# A minibinder against a DUF721 domain-containing protein

A leucine on one of the target's helices lies at the center of this site, surrounded by aromatic and aliphatic side chains of the starting binder. The target is a DUF721 domain-containing protein from Comamonadaceae, possibly a single domain of it, and the binder is a helical protein of 92 residues. All structures and effects on binding described here are computed, not measured, and may be mistaken.

Target sequence: MNRRQTPFTLQQAADESPTLAGLMARARDADLRLKAVEDLIPAGMRAGIQAGPAEGSDWCLLVNGSAAAAKLRQLGPMLVTRLRARGWDVATIRIKVRGQPR

Starting binder: MSIKKELKKYYKKLEKLKELVEELLEKELKKSGDPKSPRARIIKRIIAFIKRFLKIVARFIDIGPDAWLAYLLEALKELVKEIKRFLKEEKR

This is the structural model for those sequences.
């Protein structure tokens, strides 16, 4: 109808916007997934890992360097098992190396 | 134009709009002389919201799947439109 008749700020609209709320929830979900598996990841690698959002049953992690990527790929089945035990519907964890196109 | 290129384009548009909203805040503070005015508080909240959105875009642009990035782009376009509308309505 008439948006100019609403006294609310963009902040209030954003807090109640389904689109933005969904984006924020997905960012929070990514953080929670990483926290749920972080004890399975060697301590020296943790600072270099960035959690991506989930898409369906796929989840993506971004890492620095091919050595870290290879290690995380080896850990993949263990991470999937942990996430599923905690209630997430995860089938695949993709490991992406920073600076690679895929 | 790729989804990533469009996201970068709209990211820059949002950054410029944030600067315009920041200029609006400066004018409001000079006009009212009251940093706690209800209007100044609303404008500050809008600036904080824009900053948070920019961080989300920057965080996920290199890692998100194409479908997710397209969804993010739609949200970004909507936000740019709303801020432009807000700035226009601030004319008296």
């Amino acid at each position: 109808m008439n948006r100019r008749q609403t006294p609310f700020t963009l902040q209030q609209a954003a807090d109640e916007s389904p689109t933005l709320a969904g984006l924020m929830a997905r960012a929070r979900d990514a953080d929670l997934r990483l926290k749920a598996v972080e004890d399975l990841i060697p301590a020296g690698m943790r600072a270099g890992i960035q959690a991506g959002p989930a898409e369906g049953s796929d989840w993506c992690l971004l890492v620095n360097g091919s050595a870290a990527a290879a290690k995380l790929r080896q850990l993949g089945p263990m991470l999937v098992t942990r996430l599923r035990a905690r209630g997430w519907d995860v089938a695949t964890i993709r490991i992406k190396v920073r600076g690679q196109p895929r | 134009m790729s989804i990533k290129k469009e996201l970068k384009k709209y990211y820059k548009k949002l950054e410029k709009l944030k600067e315009l909203v920041e200029e609006l805040l400066e004018k409001e503070l000079k006009k009212s002389g009251d940093p706690k005015s209800p209007r100044a508080r609303i404008i500050k909240r809008i600036i904080a919201f824009i900053k948070r959105f920019l961080k989300i875009v920057a965080r996920f642009i290199d890692i998100g799947p194409d479908a997710w990035l397209a969804y993010l782009l739609e949200a970004l376009k909507e936000l740019v439109k709303e801020i432009k509308r807000f700035l226009k309505e601030e004319k008296r």

The leucine is Leu23. The binder's second and third helices cover it and its neighbors Leu20 and Met24, extending to the target's Leu10. The loop joining these binder helices rests on strands that carry the target's Pro53, Cys60 and Leu62. Each trial mutates the current lead, the best design so far, and is compared with it.

## Trial 1: R59D/E78L

The R59D/E78L pair is expected to reduce affinity. Arg59, on the binder's second helix, forms a salt bridge with the target's Asp31, whereas Glu78 on the third has no stable partner. The variant cannot be placed reliably on the target. Facing one carboxylate with another is a plausible cause, though E78L may contribute.

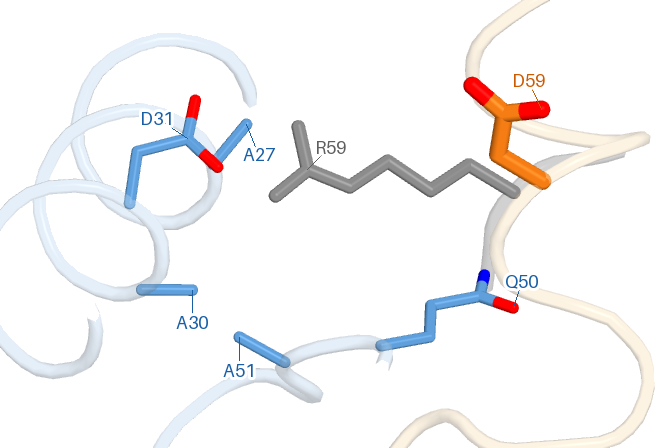
R59D near the target's Asp31 and Gln50, with the variant laid onto the earlier pose, the old side chain gray, the new one orange and target residues blue. Dashes in these pictures mark polar contacts in a single prediction; the text goes by what most predictions agree on, which may be fewer bonds.

## Trial 2: I56M/I63Y

Predicted affinity falls with I56M/I63Y. In the lead, the binder's Ile56 rests against the target's Met24, and its loop residue Ile63 nestles among the target's Gly52, Pro53, Cys60 and Leu62. No dependable binding mode emerges. A tyrosine ring may be too bulky for the strand surface, but the flexible methionine is also suspect.

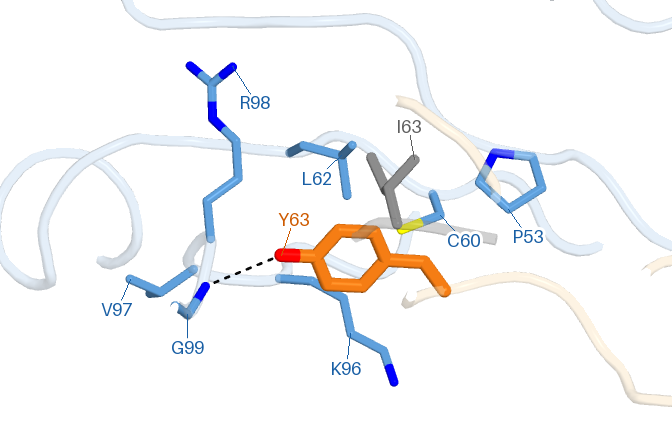
I63Y beside the target's Pro53, Cys60, Leu62 and Lys96.

## Trial 3: R59E/D62I/R85Q

Together, R59E/D62I/R85Q are expected to reduce affinity, and the variant's placement is uncertain. The binder's Asp62 had a backbone hydrogen bond to the target's Lys96, while Arg85 had no lasting contact. As in trial 1, an acid replaces the arginine paired with the target's Asp31, making repulsion a reasonable shared explanation. The starting design remains the lead.

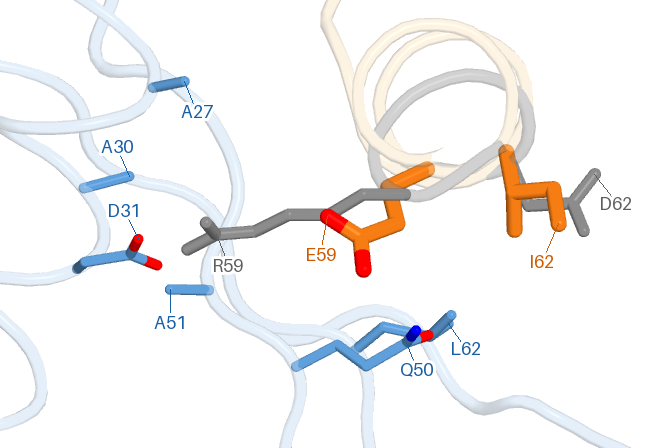
R59E and D62I with the target's Asp31, Gln50, Ala51 and Leu62.

## Trial 4: A58D/I63V

A58D/I63V is expected to enhance affinity and becomes the current lead. Valine, one carbon smaller than isoleucine, gives up the target's Gly52 but still covers Pro53, Cys60 and Leu62. The binder's new Asp58 grazes the target's Arg98, and its Glu82 now meets the target's Ala13. An easier loop fit or a weak charge attraction could be responsible.

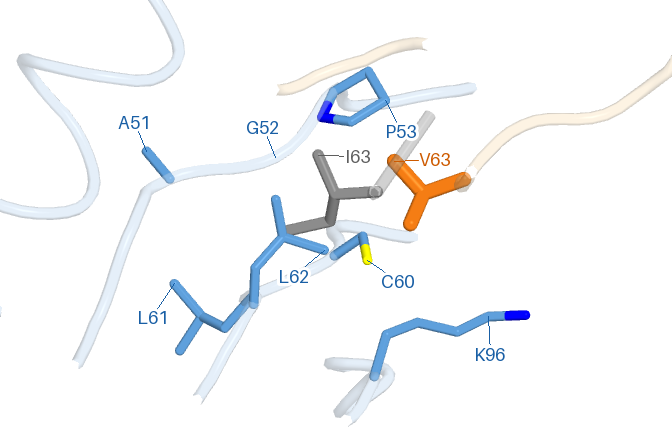
I63V against the target's Gly52, Pro53, Cys60 and Leu62.

## Trial 5: F53Y/F60I/F86Q

A large reduction in affinity is expected from F53Y/F60I/F86Q. In the lead, the binder's Phe53 covers the target's Leu20 and Leu23, Phe60 reaches from Leu23 and Ala27 to Gly52 and Pro53, and Phe86 lies against Phe8. The variant has no convincing pose. Altering all these rings at once probably disrupts too much nonpolar packing.

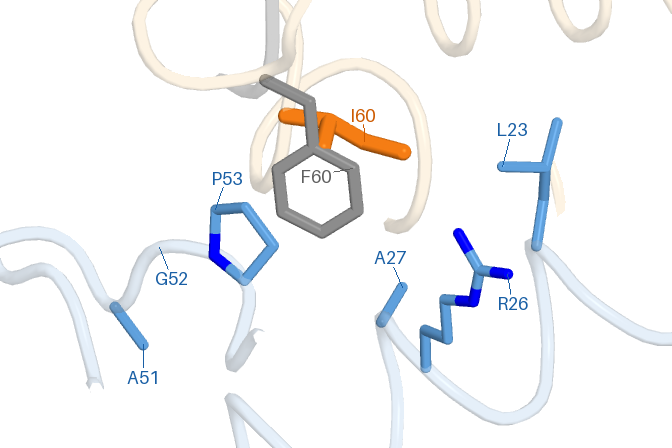
F60I among the target's Leu23, Ala27, Gly52 and Pro53.

## Trial 6: R39Y/F53Y/L79D

With R39Y/F53Y/L79D, affinity is expected to stay about the same, so the lead is unchanged. The binder's Tyr53 retains the target's Leu20 but not Leu23, Asp79 loses leucine's contact with Leu10, and Tyr39 only brushes Arg4 and Thr6. The binder shifts, and its Arg45 gains a salt bridge to the target's Asp15, perhaps in compensation. Tyrosine at 53 can evidently be tolerated, which points toward the other mutations in trial 5.

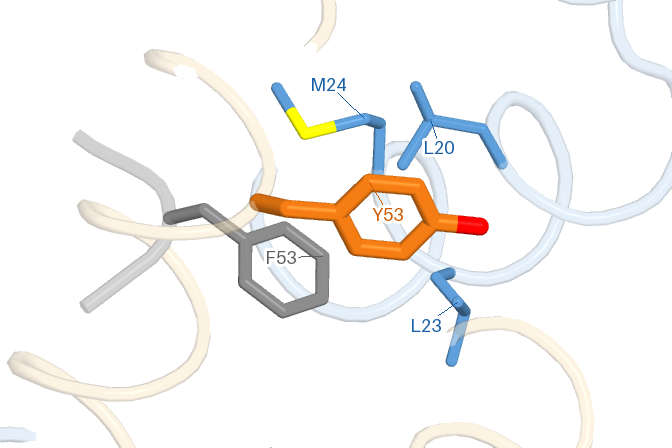
F53Y next to the target's Leu20, Leu23 and Met24.

## Trial 7: R52Y/W68D

R52Y/W68D is expected to reduce affinity sharply. The binder's Arg52 only skims the target's Gln11, while the loop's Trp68 lies against Arg26 and Pro53. The model finds no trustworthy arrangement for the variant. Either the added ring or the lost one could matter in this lead, and the paired mutations cannot distinguish them.

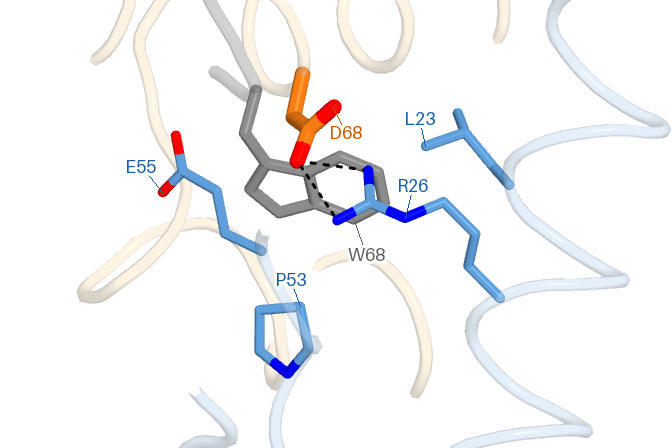
W68D near the target's Leu23, Arg26, Pro53 and Glu55.

## Trial 8: P65R/A75Q/E78Y

The combination P65R/A75Q/E78Y is expected to reduce affinity. The binder's Arg65 gains a backbone hydrogen bond to the target's Glu55 and a salt bridge to the target's Asp58, but approaches the like-charged Arg94. Gln75 trades alanine's contact with the target's Leu23 for a hydrogen bond to Thr19. Tyr78 keeps neither glutamate's hydrogen bond to Ser17 nor its packing against Leu20. The new polar contacts apparently do not repay these costs.

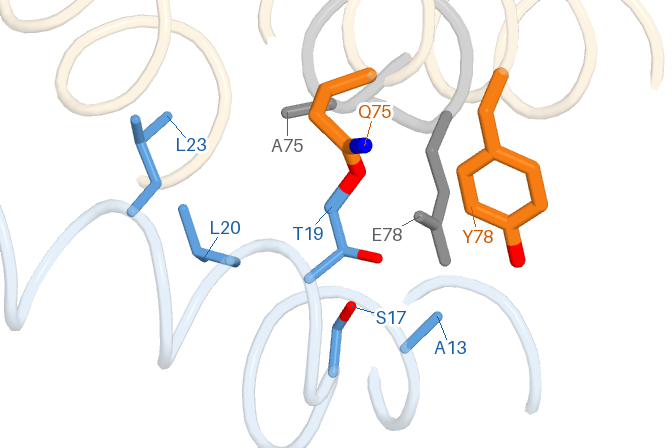
E78Y and A75Q beside the target's Ser17, Thr19, Leu20 and Leu23.

## Trial 9: V63Y/W68K

Expected affinity drops steeply with V63Y/W68K, and no reliable complex is obtained. Both binder loop residues had rested on the target's Pro53, with Val63 also covering Cys60 and Leu62. Tyrosine at 63 again accompanies a loss, consistent with limited room. Lysine at 68 may also be repelled by the target's Arg26.

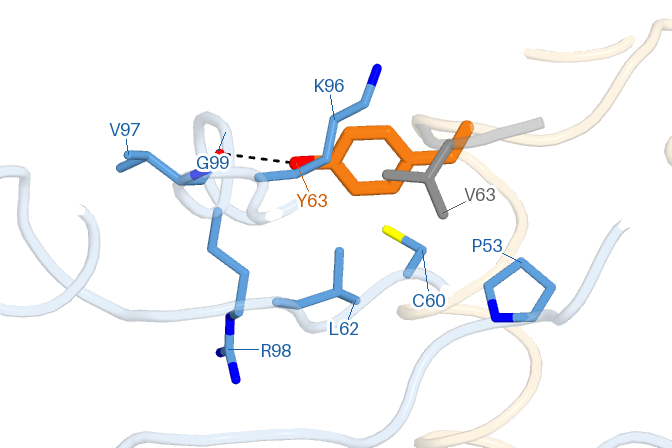
V63Y with the target's Pro53, Cys60, Leu62 and Lys96.

## Trial 10: E15V/Y71Q/E82L

E15V/Y71Q/E82L is expected to enhance affinity, and all three mutations are carried forward. On the binder's third helix, Tyr71 had hydrogen-bonded to the backbone of the target's Thr19 and Leu23. Gln71 instead bonds to Arg26 while still touching Leu23. Leu82 keeps the target's Ala13 and adds Leu10, a nonpolar patch that should suit leucine better than glutamate. Position 15 stays off the interface, so the other two mutations are likelier contributors.

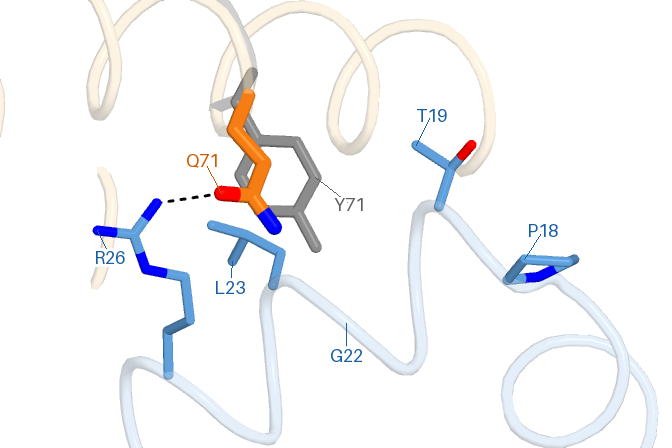
Y71Q beside the target's Thr19, Gly22, Leu23 and Arg26.

## Trial 11: I56V/D66L/E78Q

For I56V/D66L/E78Q, the expectation is reduced affinity. The binder's Val56 keeps the target's Met24 and Ala27 and even adds Leu23, while position 66 stays out of contact. Gln78 touches the target's Ser17 in place of Leu20, and the binder's Pro65 leaves the target's Pro53. With gains and losses so mixed, the contacts offer no clear explanation.

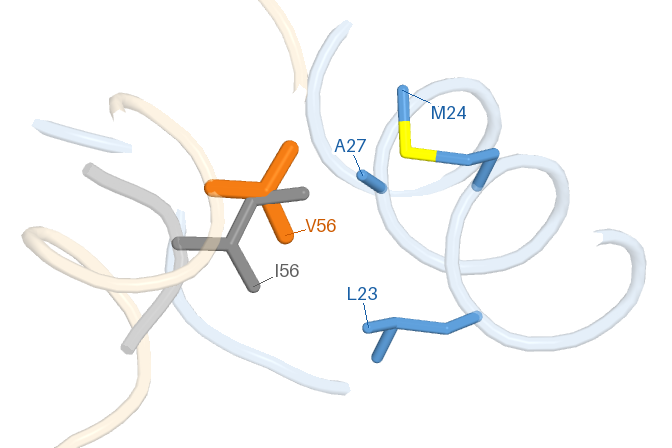
I56V against the target's Leu23, Met24 and Ala27.

## Trial 12: P65K/L72I

P65K/L72I lowers the predicted affinity. The binder's Lys65 forms a backbone hydrogen bond with the target's Glu55 but lacks proline's contact with Pro53. Ile72, branched closer to the backbone than leucine, scarcely reaches the target's Leu23. Looser packing there, or a more flexible loop without proline, could explain the loss.

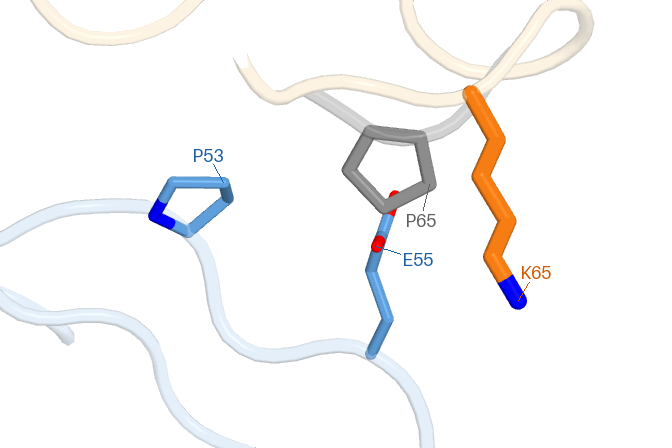
P65K near the target's Pro53 and Glu55.

## Trial 13: I56L/D58E/Q71E

Though chemically modest, I56L/D58E/Q71E is expected to reduce affinity greatly. The binder's Leu56 and Glu58 keep their predecessors' contacts. Glu71 forms a salt bridge with the target's Arg26 but lets go of Leu23. The binder's Phe49 and Leu79 also lose the target's Ala14 and Leu10, respectively. An exposed ion pair may be a poor exchange for nonpolar packing, although the size of the drop is not well explained.

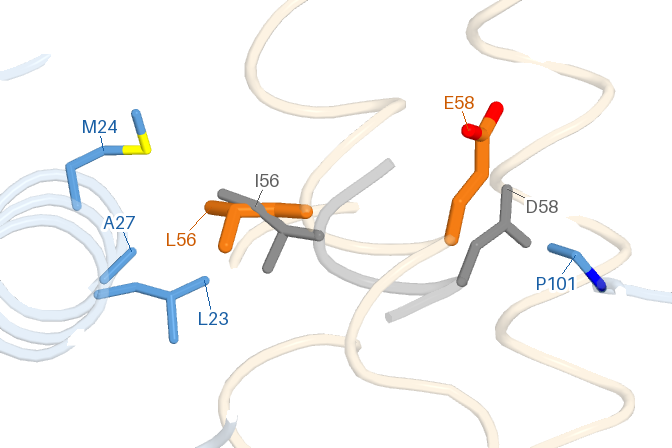
I56L and D58E with the target's Leu23, Met24, Ala27 and Pro101.

## Trial 14: W68D/F86K/R92Q

Enhanced affinity is expected for W68D/F86K/R92Q, which takes over as the current lead. The binder's Asp68 surrenders tryptophan's packing and only grazes the target's Arg26, but Ile56 and Phe60 regain the target's Leu23. Lys86 still lies against the target's Phe8 and adds a hydrogen bond to its backbone. Position 92 makes no contact.

Trp68 is therefore dispensable here. The loss in trial 7 may reflect R52Y, or the different surroundings of that earlier lead, which still had Tyr71.

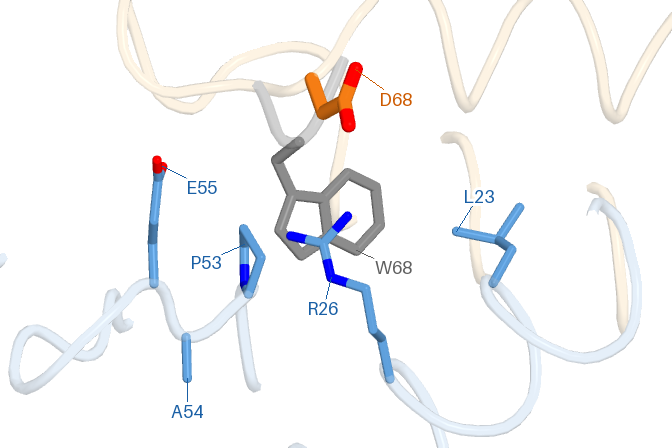
W68D beside the target's Leu23, Arg26 and Pro53.

## Trial 15: F53A/I61V

F53A/I61V is expected to reduce affinity. Alanine cannot reach the target's Leu20 and Leu23 as the binder's Phe53 does, and the binder's Gln71 also disengages from Leu23 and Arg26. Val61 loses only a marginal contact with the target's Arg102. The gap left by the ring is thus the more probable cause.

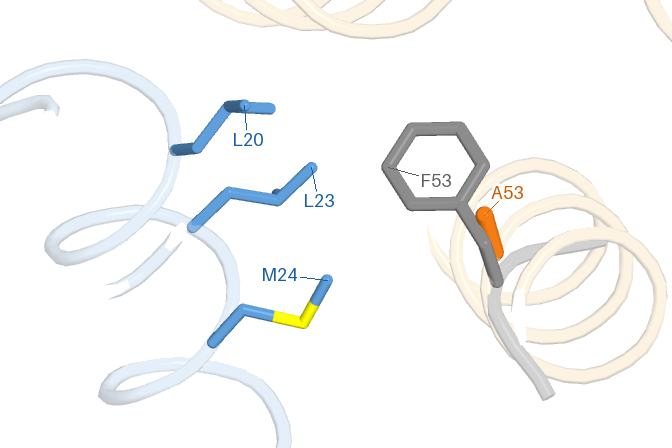
F53A facing the target's Leu20, Leu23 and Met24.

## Trial 16: R52A/D58N/V63D

Modelled affinity declines with R52A/D58N/V63D. Binder positions 52 and 58 make only faint contacts, if any, before and after. Asp63 forms a salt bridge with the target's Arg94 and touches Lys96, but abandons valine's packing on Pro53 and Cys60. Covering this nonpolar patch seems worth more than pairing with the charge beside it.

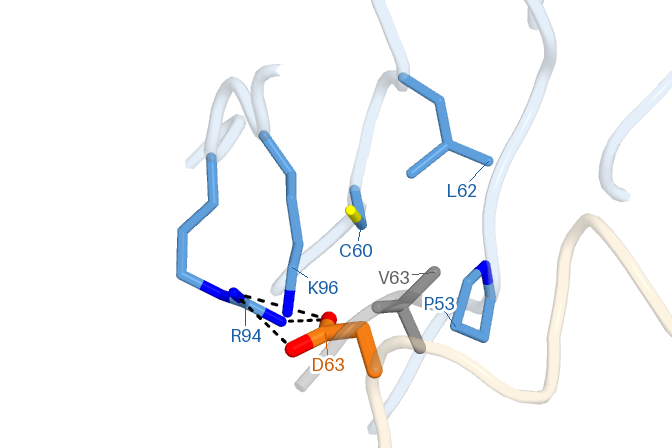
V63D among the target's Pro53, Cys60, Arg94 and Lys96.

## Trial 17: F60L/A75T

The mutations F60L/A75T are expected to reduce affinity. The binder's Leu60 retains the target's Leu23 and Pro53 but misses Arg26, Ala27 and Gly52, while Thr75 only brushes Thr19. The pose shifts, pulling the binder's Phe49 off the target's Leu10 and Gln11. As with isoleucine in trial 5, an aliphatic side chain may be too small to bridge helix and strand.

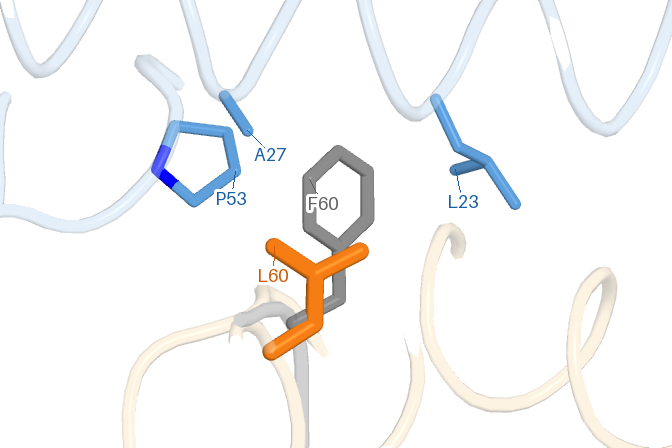
F60L near the target's Leu23, Ala27 and Pro53, with the old binder laid onto the new pose.

## The final design

The best design is the lead from trial 14, carrying E15V/A58D/I63V/W68D/Y71Q/E82L/F86K/R92Q. Its interface is modelled with confidence, and its affinity is expected to be much higher than that of the start.

Final binder: MSIKKELKKYYKKLVKLKELVEELLEKELKKSGDPKSPRARIIKRIIAFIKRFLKIVDRFIDVGPDADLAQLLEALKELVKLIKRKLKEEKQ

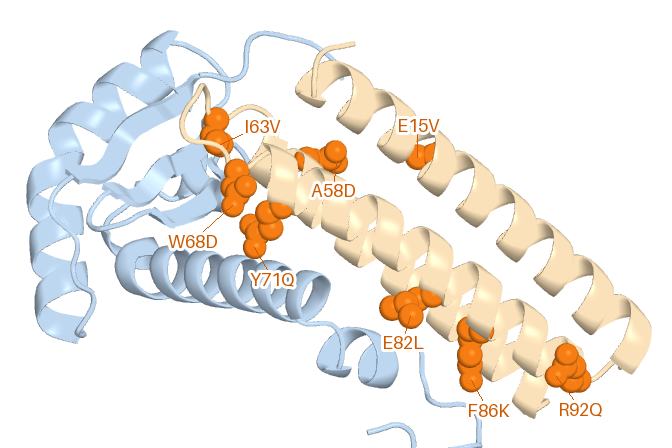
The final complex, with the target pale blue, the binder pale orange and the side chains that differ from the start as orange spheres.

## What this target wants

The predictions favor broad nonpolar cover of the target's helices. Binder residues Phe53, Ile56, Phe60 and Leu72 surround the target's Leu23, while Ile46, Phe49, Leu79, Leu82 and Ile83 enclose Leu10. Position 53 appears to need an aromatic ring, position 60 a phenylalanine spanning helix and strand, and position 63 a small branched side chain against the target's Pro53 and Cys60.

The favored polar residues also pack. The binder's Arg59 pairs with the target's Asp31, Gln71 bonds to Arg26, Glu78 to Ser17 and Lys86 to the Phe8 backbone, each while resting against nearby target surface.

Because mutations came in groups, individual preferences remain inferences. The predictions disfavor acids at binder position 59, tyrosine or aspartate at 63, a basic residue replacing Pro65, larger polar residues at 75, and substitutions for Ile56 or Glu78. They also weigh against gaining a salt bridge at the expense of nonpolar packing.